# Design review: a minibinder for thioredoxin-dependent peroxiredoxin

The target is thioredoxin-dependent peroxiredoxin.

Target sequence: MPDTQMENTATTVAPDFTLPQDGGDPVTLSALRPAPVVLFFYPRDNTPGCTTEAQGFTALKAEFEAVGAQVYGISKDSLASHAKFRDKKDLTIPLLSDEEGTTCEDFGVWKEKSMYGKTFMGIERSTFLIDGTGAIVREWRKVKVKGHVEEVLDAVKAL

Starting binder: SLRAIRLRRTIAGAKQEEMRLARRIGQLKEEIKQAKAAGDKERLKEAQEKLARVQKYLMMVKMMRLKAMKKLKAQ

Backbone model:
């Protein structure tokens, strides 16, 4: 069989979605074009890693805006949970609720996890950079939070 | 124009989400029926609360679509 895997990844169009955010209208991904879009999928509101990640994106929000990029966090938490999380942790990055949606599934980040011999479904911490054409041009899977936000900003600047 | 393209995408995205939410409402109404039949009060309360949230979100999506349609028509 020919090995053609490298060519197909360069043209993958991000799955479209419409998701609610707290404090504004729902967001449709395709309607953000041609702005570059950063989507960070995180496991759950109010956990230490998720807080650090969201605060990091908040701290660099102006730098993302300076290069025309829009940044959204996504989890399966409710809209009410997102509102409390943003308020308590002083987050200014919009958070989208996939509680009633399939966006985590469509992006392939809703994974079976195992802990103490038990299985359950959860979000694998991941980030996607989507360019102005709607193509996924960079993915980070199994994200380690330290240094991640800066790495994502560098990738957006390189577009 | 770019504004018109973005409005059309908003409208299309909203229509797709409205259809999905309508199916979800049907599922939740069936869950409520099953919880009542089982006498499961906690399951019933959860499903009723979720139904209310989904119905509210559906209205938000409909309003977003209607606003976008009005803006597109005014161009």
């Amino acid at each position: 069989m020919p090995d053609t895997q490298m060519e197909n990844t360069a043209t993958t169009v991000a799955p479209d979605f419409t998701l609610p955010q707290d404090g504004g209208d729902p967001v449709t991904l395709s309607a953000l074009r041609p702005a570059p879009v950063v989507l960070f999928f995180y496991p759950r509101d109010n956990t230490p890693g998720c807080t650090t990640e969201a605060q990091g994106f908040t701290a660099l929000k102006a730098e993302f805006e300076a290069v025309g990029a829009q940044v959204y966090g996504i989890s399966k938490d409710s809209l009410a949970s997102h509102a409390k999380f943003r308020d308590k942790k002083d987050l200014t990055i919009p958070l989208l609720s996939d509680e009633e949606g399939t966006t985590c599934e469509d992006f392939g980040v809703w994974k079976e996890k195992s802990m103490y011999g038990k299985t359950f479904m959860g979000i694998e911490r991941s980030t996607f950079l989507i360019d102005g054409t709607g193509a996924i041009v960079r993915e980070w899977r199994k994200v380690k939070v330290k240094g991640h936000v800066e790495e994502v900003l560098d990738a957006v600047k390189a577009l | 124009s770019l504004r018109a393209i973005r409005l059309r995408r908003t409208i299309a995205g909203a229509k797709q989400e409205e259809m999905r939410l309508a199916r979800r409402i049907g599922q939740l109404k069936e869950e409520i029926k099953q919880a009542k039949a089982a006498g499961d009060k906690e399951r019933l309360k959860e499903a009723q609360e979720k139904l209310a949230r989904v119905q509210k979100y559906l209205m938000m999506v409909k309003m977003m679509r209607l606003k976008a349609m009005k803006k597109l028509k005014a161009q």

All structures and effects on binding described here are computed predictions, not laboratory measurements.

## 1. T10->A

The T10->A variant is one to drop: it is predicted to bind worse than the starting design, which remains the reference. On binder helix 1, threonine and alanine both only graze target T28 and A31. The contacts do not explain the loss, though alanine may fill the space less well.

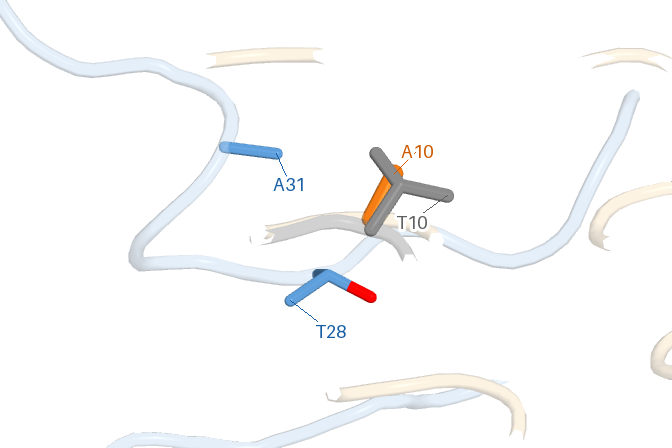
T10->A, with the old side chain in gray, the new one in orange, and target T28 and A31 in blue. Each close-up shows one of several predicted models, with close polar atoms joined by dashes; the discussion ignores those that don't recur across predictions.

## 2. R9->N

Here's what R9->N does to this binder: it keeps predicted affinity about the same. R9, on helix 1, rests against target S30 and A31 and hydrogen-bonds to the S30 backbone. Asparagine preserves these contacts and removes a positive charge near target R33, with no evident benefit. The reference keeps R9.

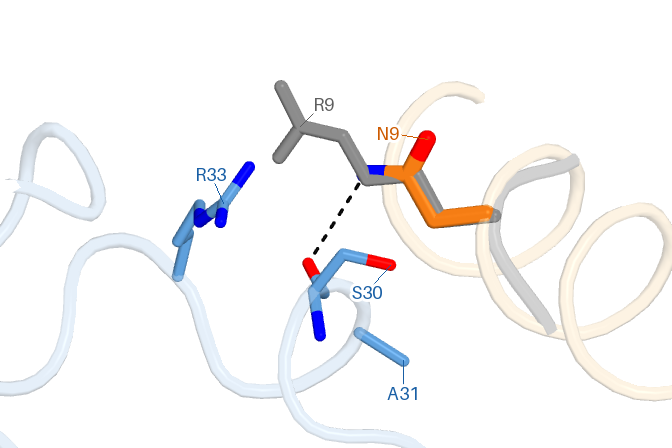
R9->N beside target S30, A31 and R33.

## 3. T10->I

Checked in silico, T10->I looks like a wash. Isoleucine settles against target A31, which threonine only brushes. Both side chains branch at the beta carbon, so shape may matter more here than the threonine hydroxyl. T10 stays.

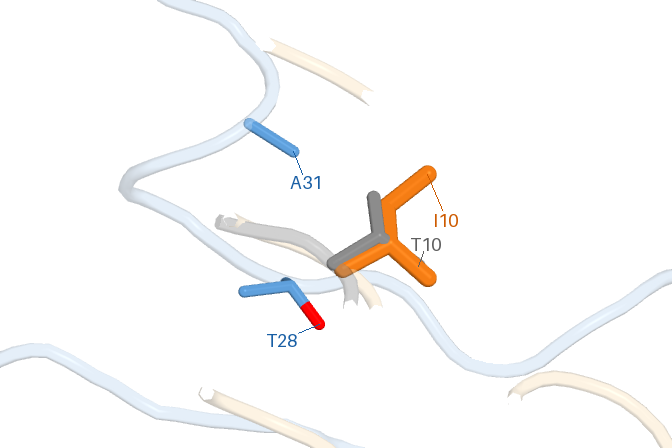
T10->I with target T28 and A31.

## 4. L28->R

It would seem that L28->R leaves predicted affinity for the target higher. L28, on helix 1, has no stable target contact, whereas arginine forms a salt bridge with target E100. Elsewhere, binder R20 gains packing against target G101 and binder M60 against target L79, while binder K50 and Y57 lose their packing against target E100 and P26, respectively.

A long, positive side chain reaching an acidic loop is the likeliest source of the gain. This design becomes the reference.

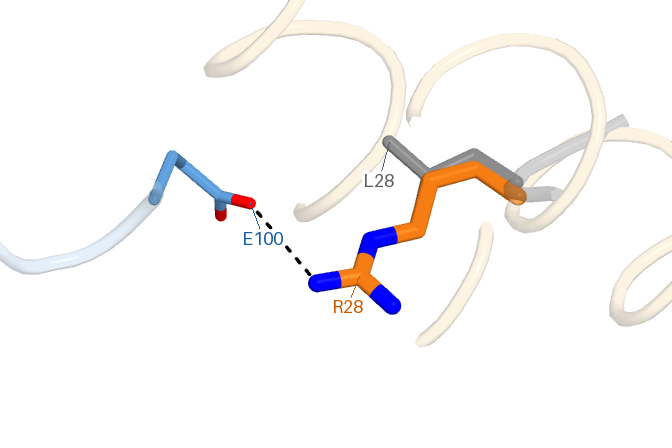
L28->R with target E100.

## 5. K50->R

Annotation for the binder: K50->R makes no appreciable difference to predicted binding. K50, on helix 2, now only skims target E100, and arginine finds no lasting contact at all. The position appears peripheral, and K50 is retained.

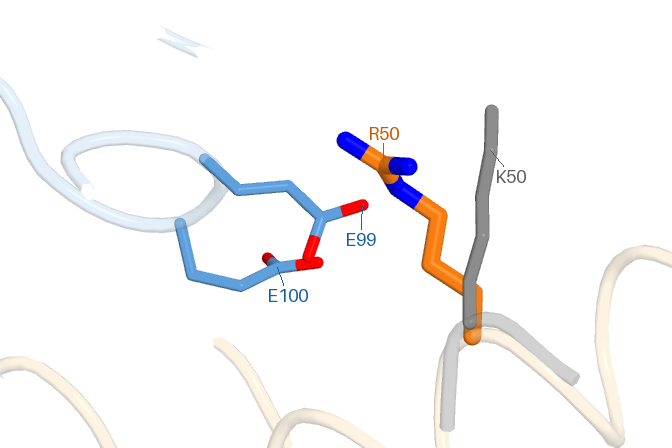
K50->R with target E99 and E100.

## 6. V61->L

The V61->L variant brings no real gain or loss in modelled binding. V61, on helix 2, lightly touches target T18 and P26. The longer leucine lies against P26, as binder Y57 and M60 now do, but binder E17 loses its packing against target T18. These changes may offset each other, and the reference keeps V61.

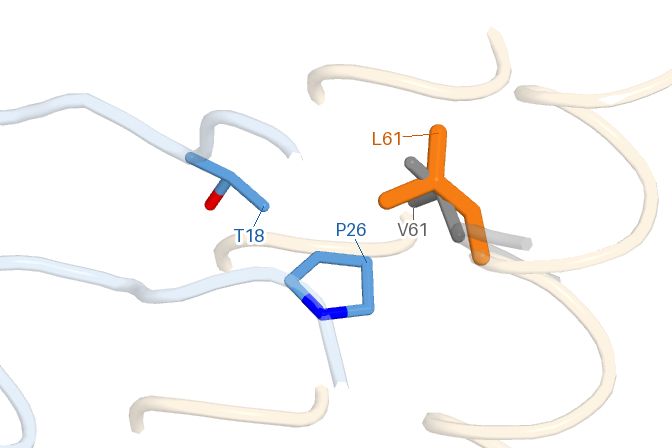
V61->L beside target T18 and P26.

## 7. R28->E

Here's what R28->E does to this binder: it sharply lowers predicted affinity. The arginine that pairs with target E100 becomes an acid, and the binder can no longer be placed reliably. New contacts are therefore unknown, but replacing attraction with repulsion is a plausible cause. R28 stays.

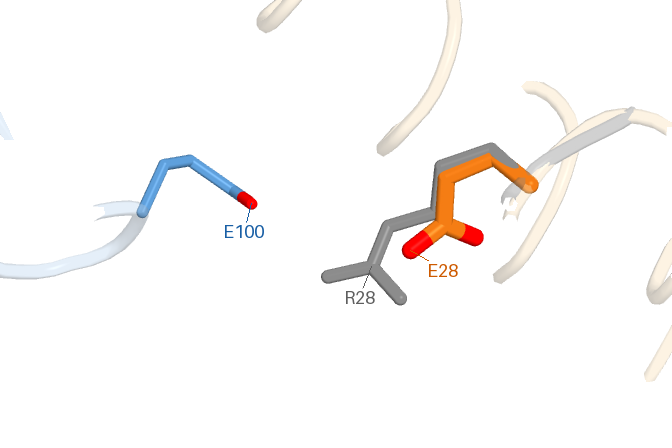
R28->E near target E100, with the variant laid onto the reference pose.

## 8. T10->F

Checked in silico, T10->F looks like a major downgrade. Threonine sits lightly against target T28 and A31; with phenylalanine, the binding arrangement is uncertain. Together with the alanine and isoleucine designs, this suggests a space that suits a medium side chain and cannot take an aromatic ring. T10 is kept.

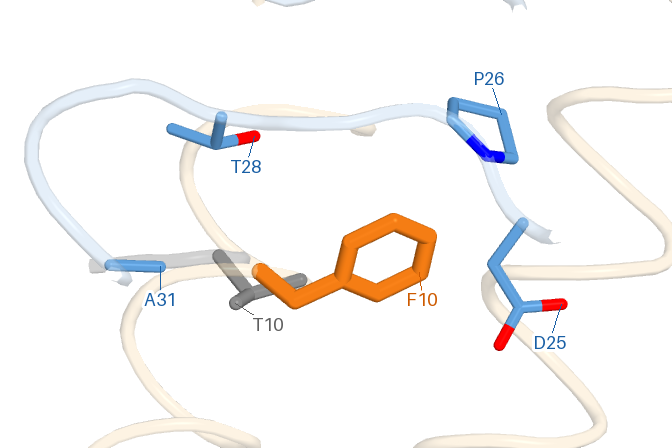
T10->F with target D25, P26, T28 and A31.

## 9. E17->L

It would seem that E17->L leaves computed affinity far lower. E17, on helix 1, leans on target T18, and the variant yields no dependable complex. Leucine could in principle pack too, so that contact alone does not explain the loss. Glutamate's charge may matter on this very basic helix, and the reference retains it.

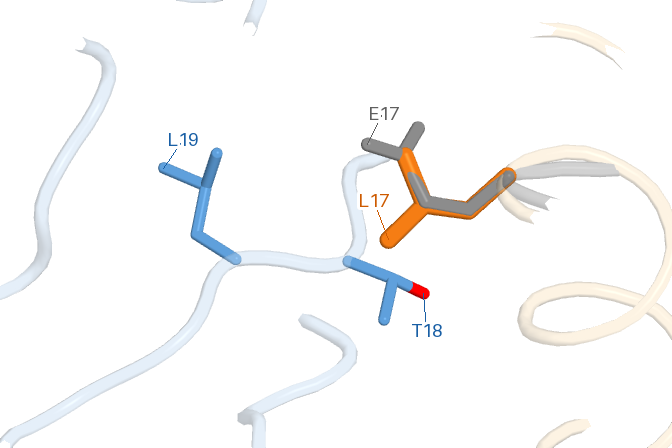
E17->L near target T18 and L19, with the variant superimposed on the reference pose.

## 10. R9->P

Annotation for the binder: R9->P is predicted to make it bind much worse. Proline still meets target S30 and A31 but lacks the hydrogen bond to the S30 backbone. Binder R6 picks up hydrogen bonds to both residues, while packing is lost between binder L2 and target P34 and between binder R20 and target G101.

Proline has no backbone NH and may distort helix 1, which would fit such widespread changes. R9 stays.

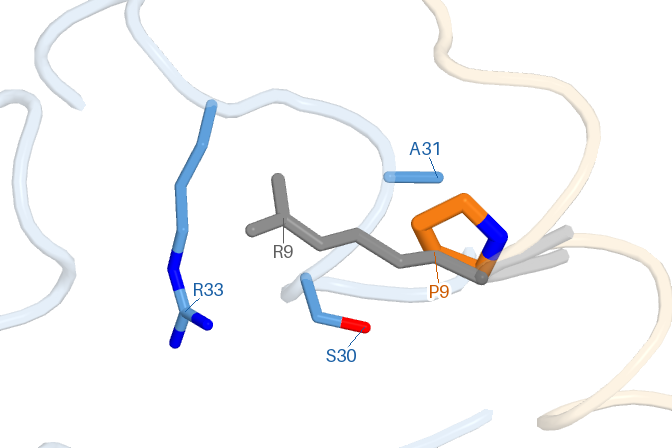
R9->P beside target S30, A31 and R33.

## 11. R9->Y

The R9->Y variant is one to drop, with weaker predicted binding. Tyrosine keeps the packing against target S30 and A31 and removes the like charge near target R33, but it loses the hydrogen bond to the S30 backbone. Its rigid ring may place a donor less suitably than arginine or asparagine does. The reference is unchanged.

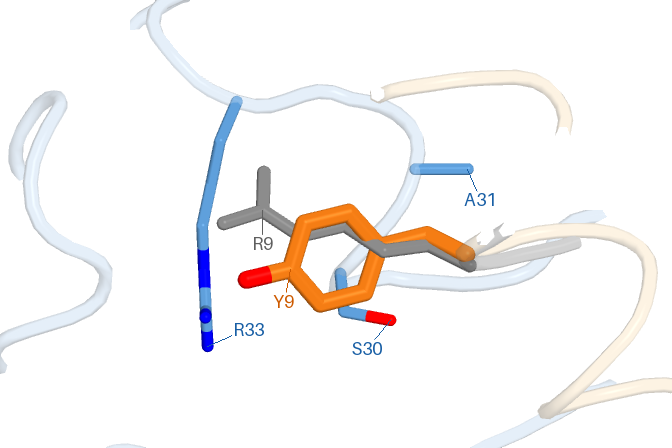
R9->Y with target S30, A31 and R33.

## 12. Y57->D

Here's what Y57->D does to this binder: it greatly lowers expected affinity. In the reference, Y57 on helix 2 nestles against target P20, L79 and E100 and hydrogen-bonds to target E99. The variant has no trustworthy placement. Aspartate probably costs twice, by removing a broad packing surface and by bringing negative charge toward two target glutamates. Y57 is retained.

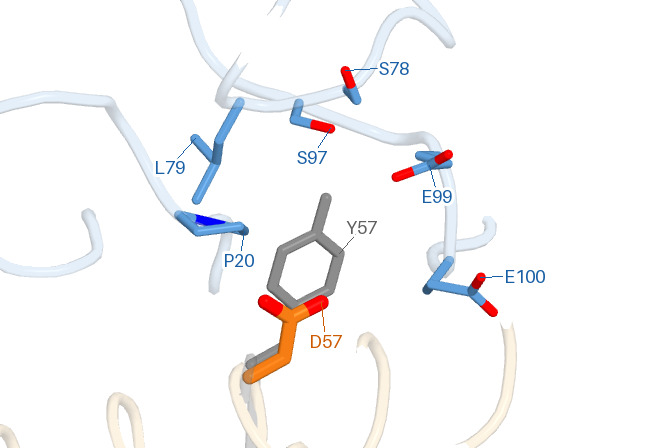
Y57->D, laid onto the reference pose, among target P20, S78, L79, S97, E99 and E100.

## 13. M60->D

Checked in silico, M60->D comes out about even. M60, on helix 2, contacts target P20 and L79. Aspartate instead meets target P26, and binder Y57 regains packing there, perhaps compensating. This position tolerates an acid much better than position 57 one turn away, but the reference keeps M60.

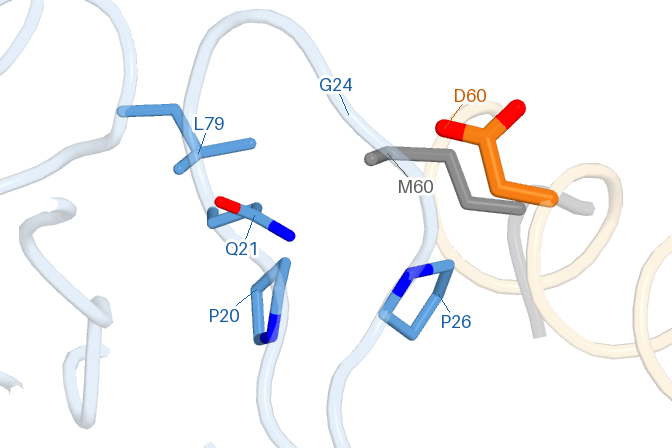
M60->D with target P20, Q21, G24, P26 and L79.

## 14. M64->F

It would seem that M64->F leaves modelled affinity higher. M64, on helix 2, lies against target D25 and P26. Phenylalanine holds both contacts and extends to target T18, while binder R20 gains packing against target T102. The broad, rigid ring probably covers this loop surface better than flexible methionine. This design, carrying R28 and F64, becomes the reference.

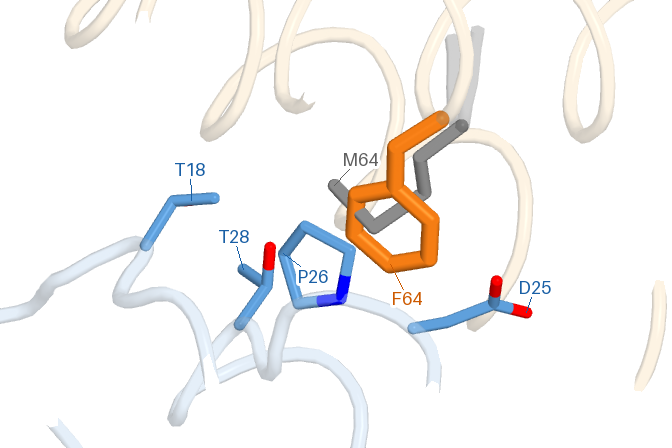
M64->F beside target T18, D25, P26 and T28.

## 15. G13->S

Annotation for the binder: G13->S leaves predicted binding essentially as it is. G13, on helix 1, hydrogen-bonds through its backbone to target T18. Serine bonds to T18 and to the backbone of target F17. Meanwhile, binder R6 gains a hydrogen bond to the backbone of target A31, and binder R9 loses its packing there. The added bonds may only repay that loss and the cost of displacing water. G13 stays.

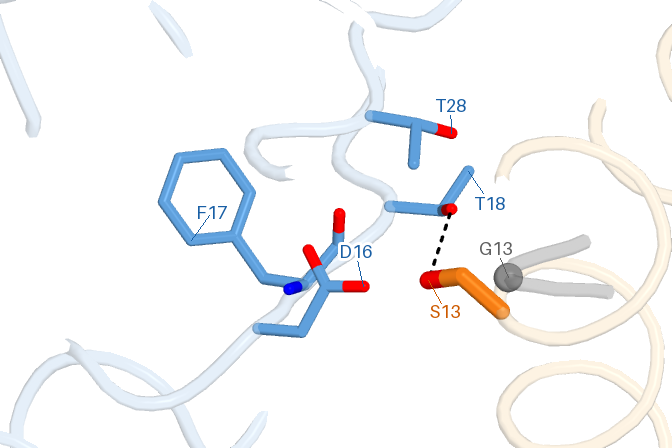
G13->S with target D16, F17, T18 and T28.

## 16. R9->I

The R9->I variant is predicted to bind worse and is set aside. Isoleucine retains the packing against target S30 and A31, but binder L2 loses its contact with target P34, as does binder F64 with target T18. R9 has no hydrogen bond to S30 in this reference, so losing one cannot be the reason. The branched, nonpolar side chain may instead alter how the binder sits.

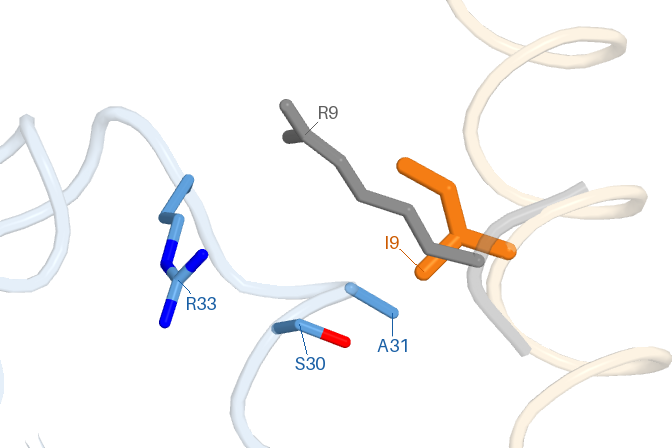
R9->I beside target S30, A31 and R33.

## 17. T10->I

Checked in silico with R28 and F64 present, T10->I again looks like a wash. Threonine's glancing contacts with target T28 and A31 give way to firmer packing against A31, without a predicted benefit. The reference keeps T10.

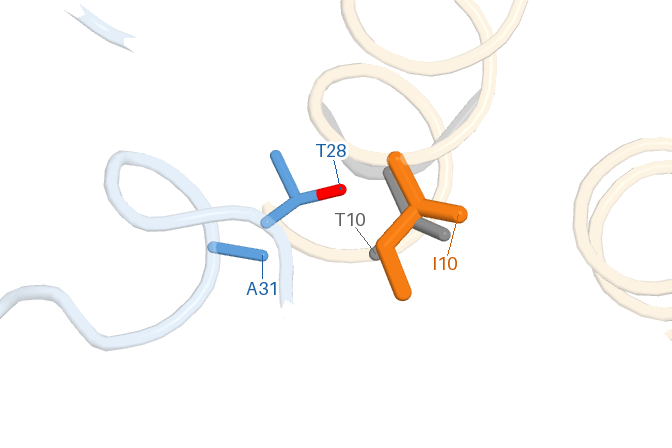
T10->I next to target T28 and A31.

## 18. R9->N

Here's what R9->N does to the current reference: it leaves predicted affinity about level. Asparagine maintains the packing against target S30 and A31, restores the hydrogen bond to the S30 backbone and removes the charge near target R33. Either polar side chain seems adequate here, and R9 remains.

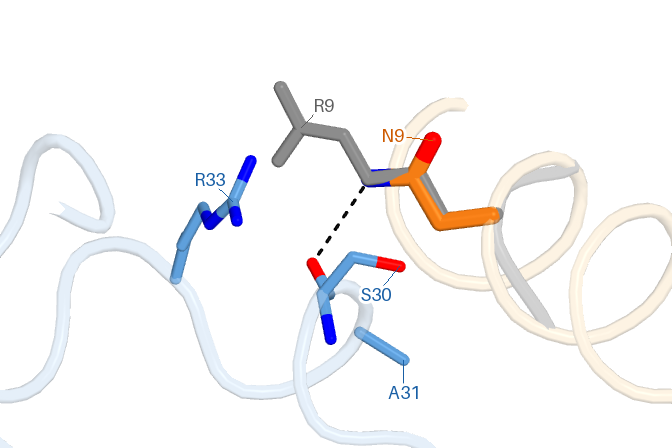
R9->N next to target S30, A31 and R33.

## The final design and what the target wants

The best design overall carries L28->R and M64->F and is predicted to bind far better than the starting design, with a confidently modelled interface.

Final binder: SLRAIRLRRTIAGAKQEEMRLARRIGQRKEEIKQAKAAGDKERLKEAQEKLARVQKYLMMVKMFRLKAMKKLKAQ

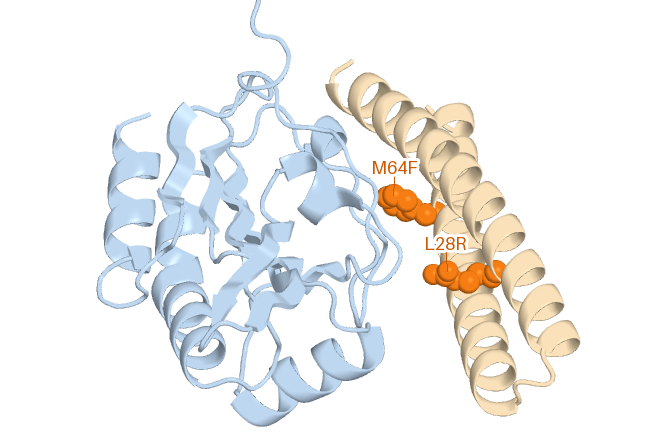
The whole final complex, with the target in pale blue, the binder in pale orange, and the L28->R and M64->F side chains as orange spheres.

The predictions favor long, positive side chains around the target's acidic loop at E99 and E100. Binder R24, R28 and R53 form salt bridges with E100, R53 also pairs with E99, and R20 hydrogen-bonds to the E100 backbone. They also favor aromatic rings on helix 2. Binder Y57 spans target P20, L79 and E100 while hydrogen-bonding to S97 and E99, and binder F64 covers target T18, D25 and P26. Nearby, binder K67 pairs with target D25.

Along binder helix 1, the preference is for a polar arginine or asparagine at position 9, a medium, branched threonine or isoleucine at 10, and glutamate over leucine at 17. The substitutions tried at 13, 50, 60 and 61 are tolerated without predicted gain, even where they add contacts. The predictions argue against acids at 28 or 57, alanine or phenylalanine at 10, and proline, tyrosine or isoleucine at 9.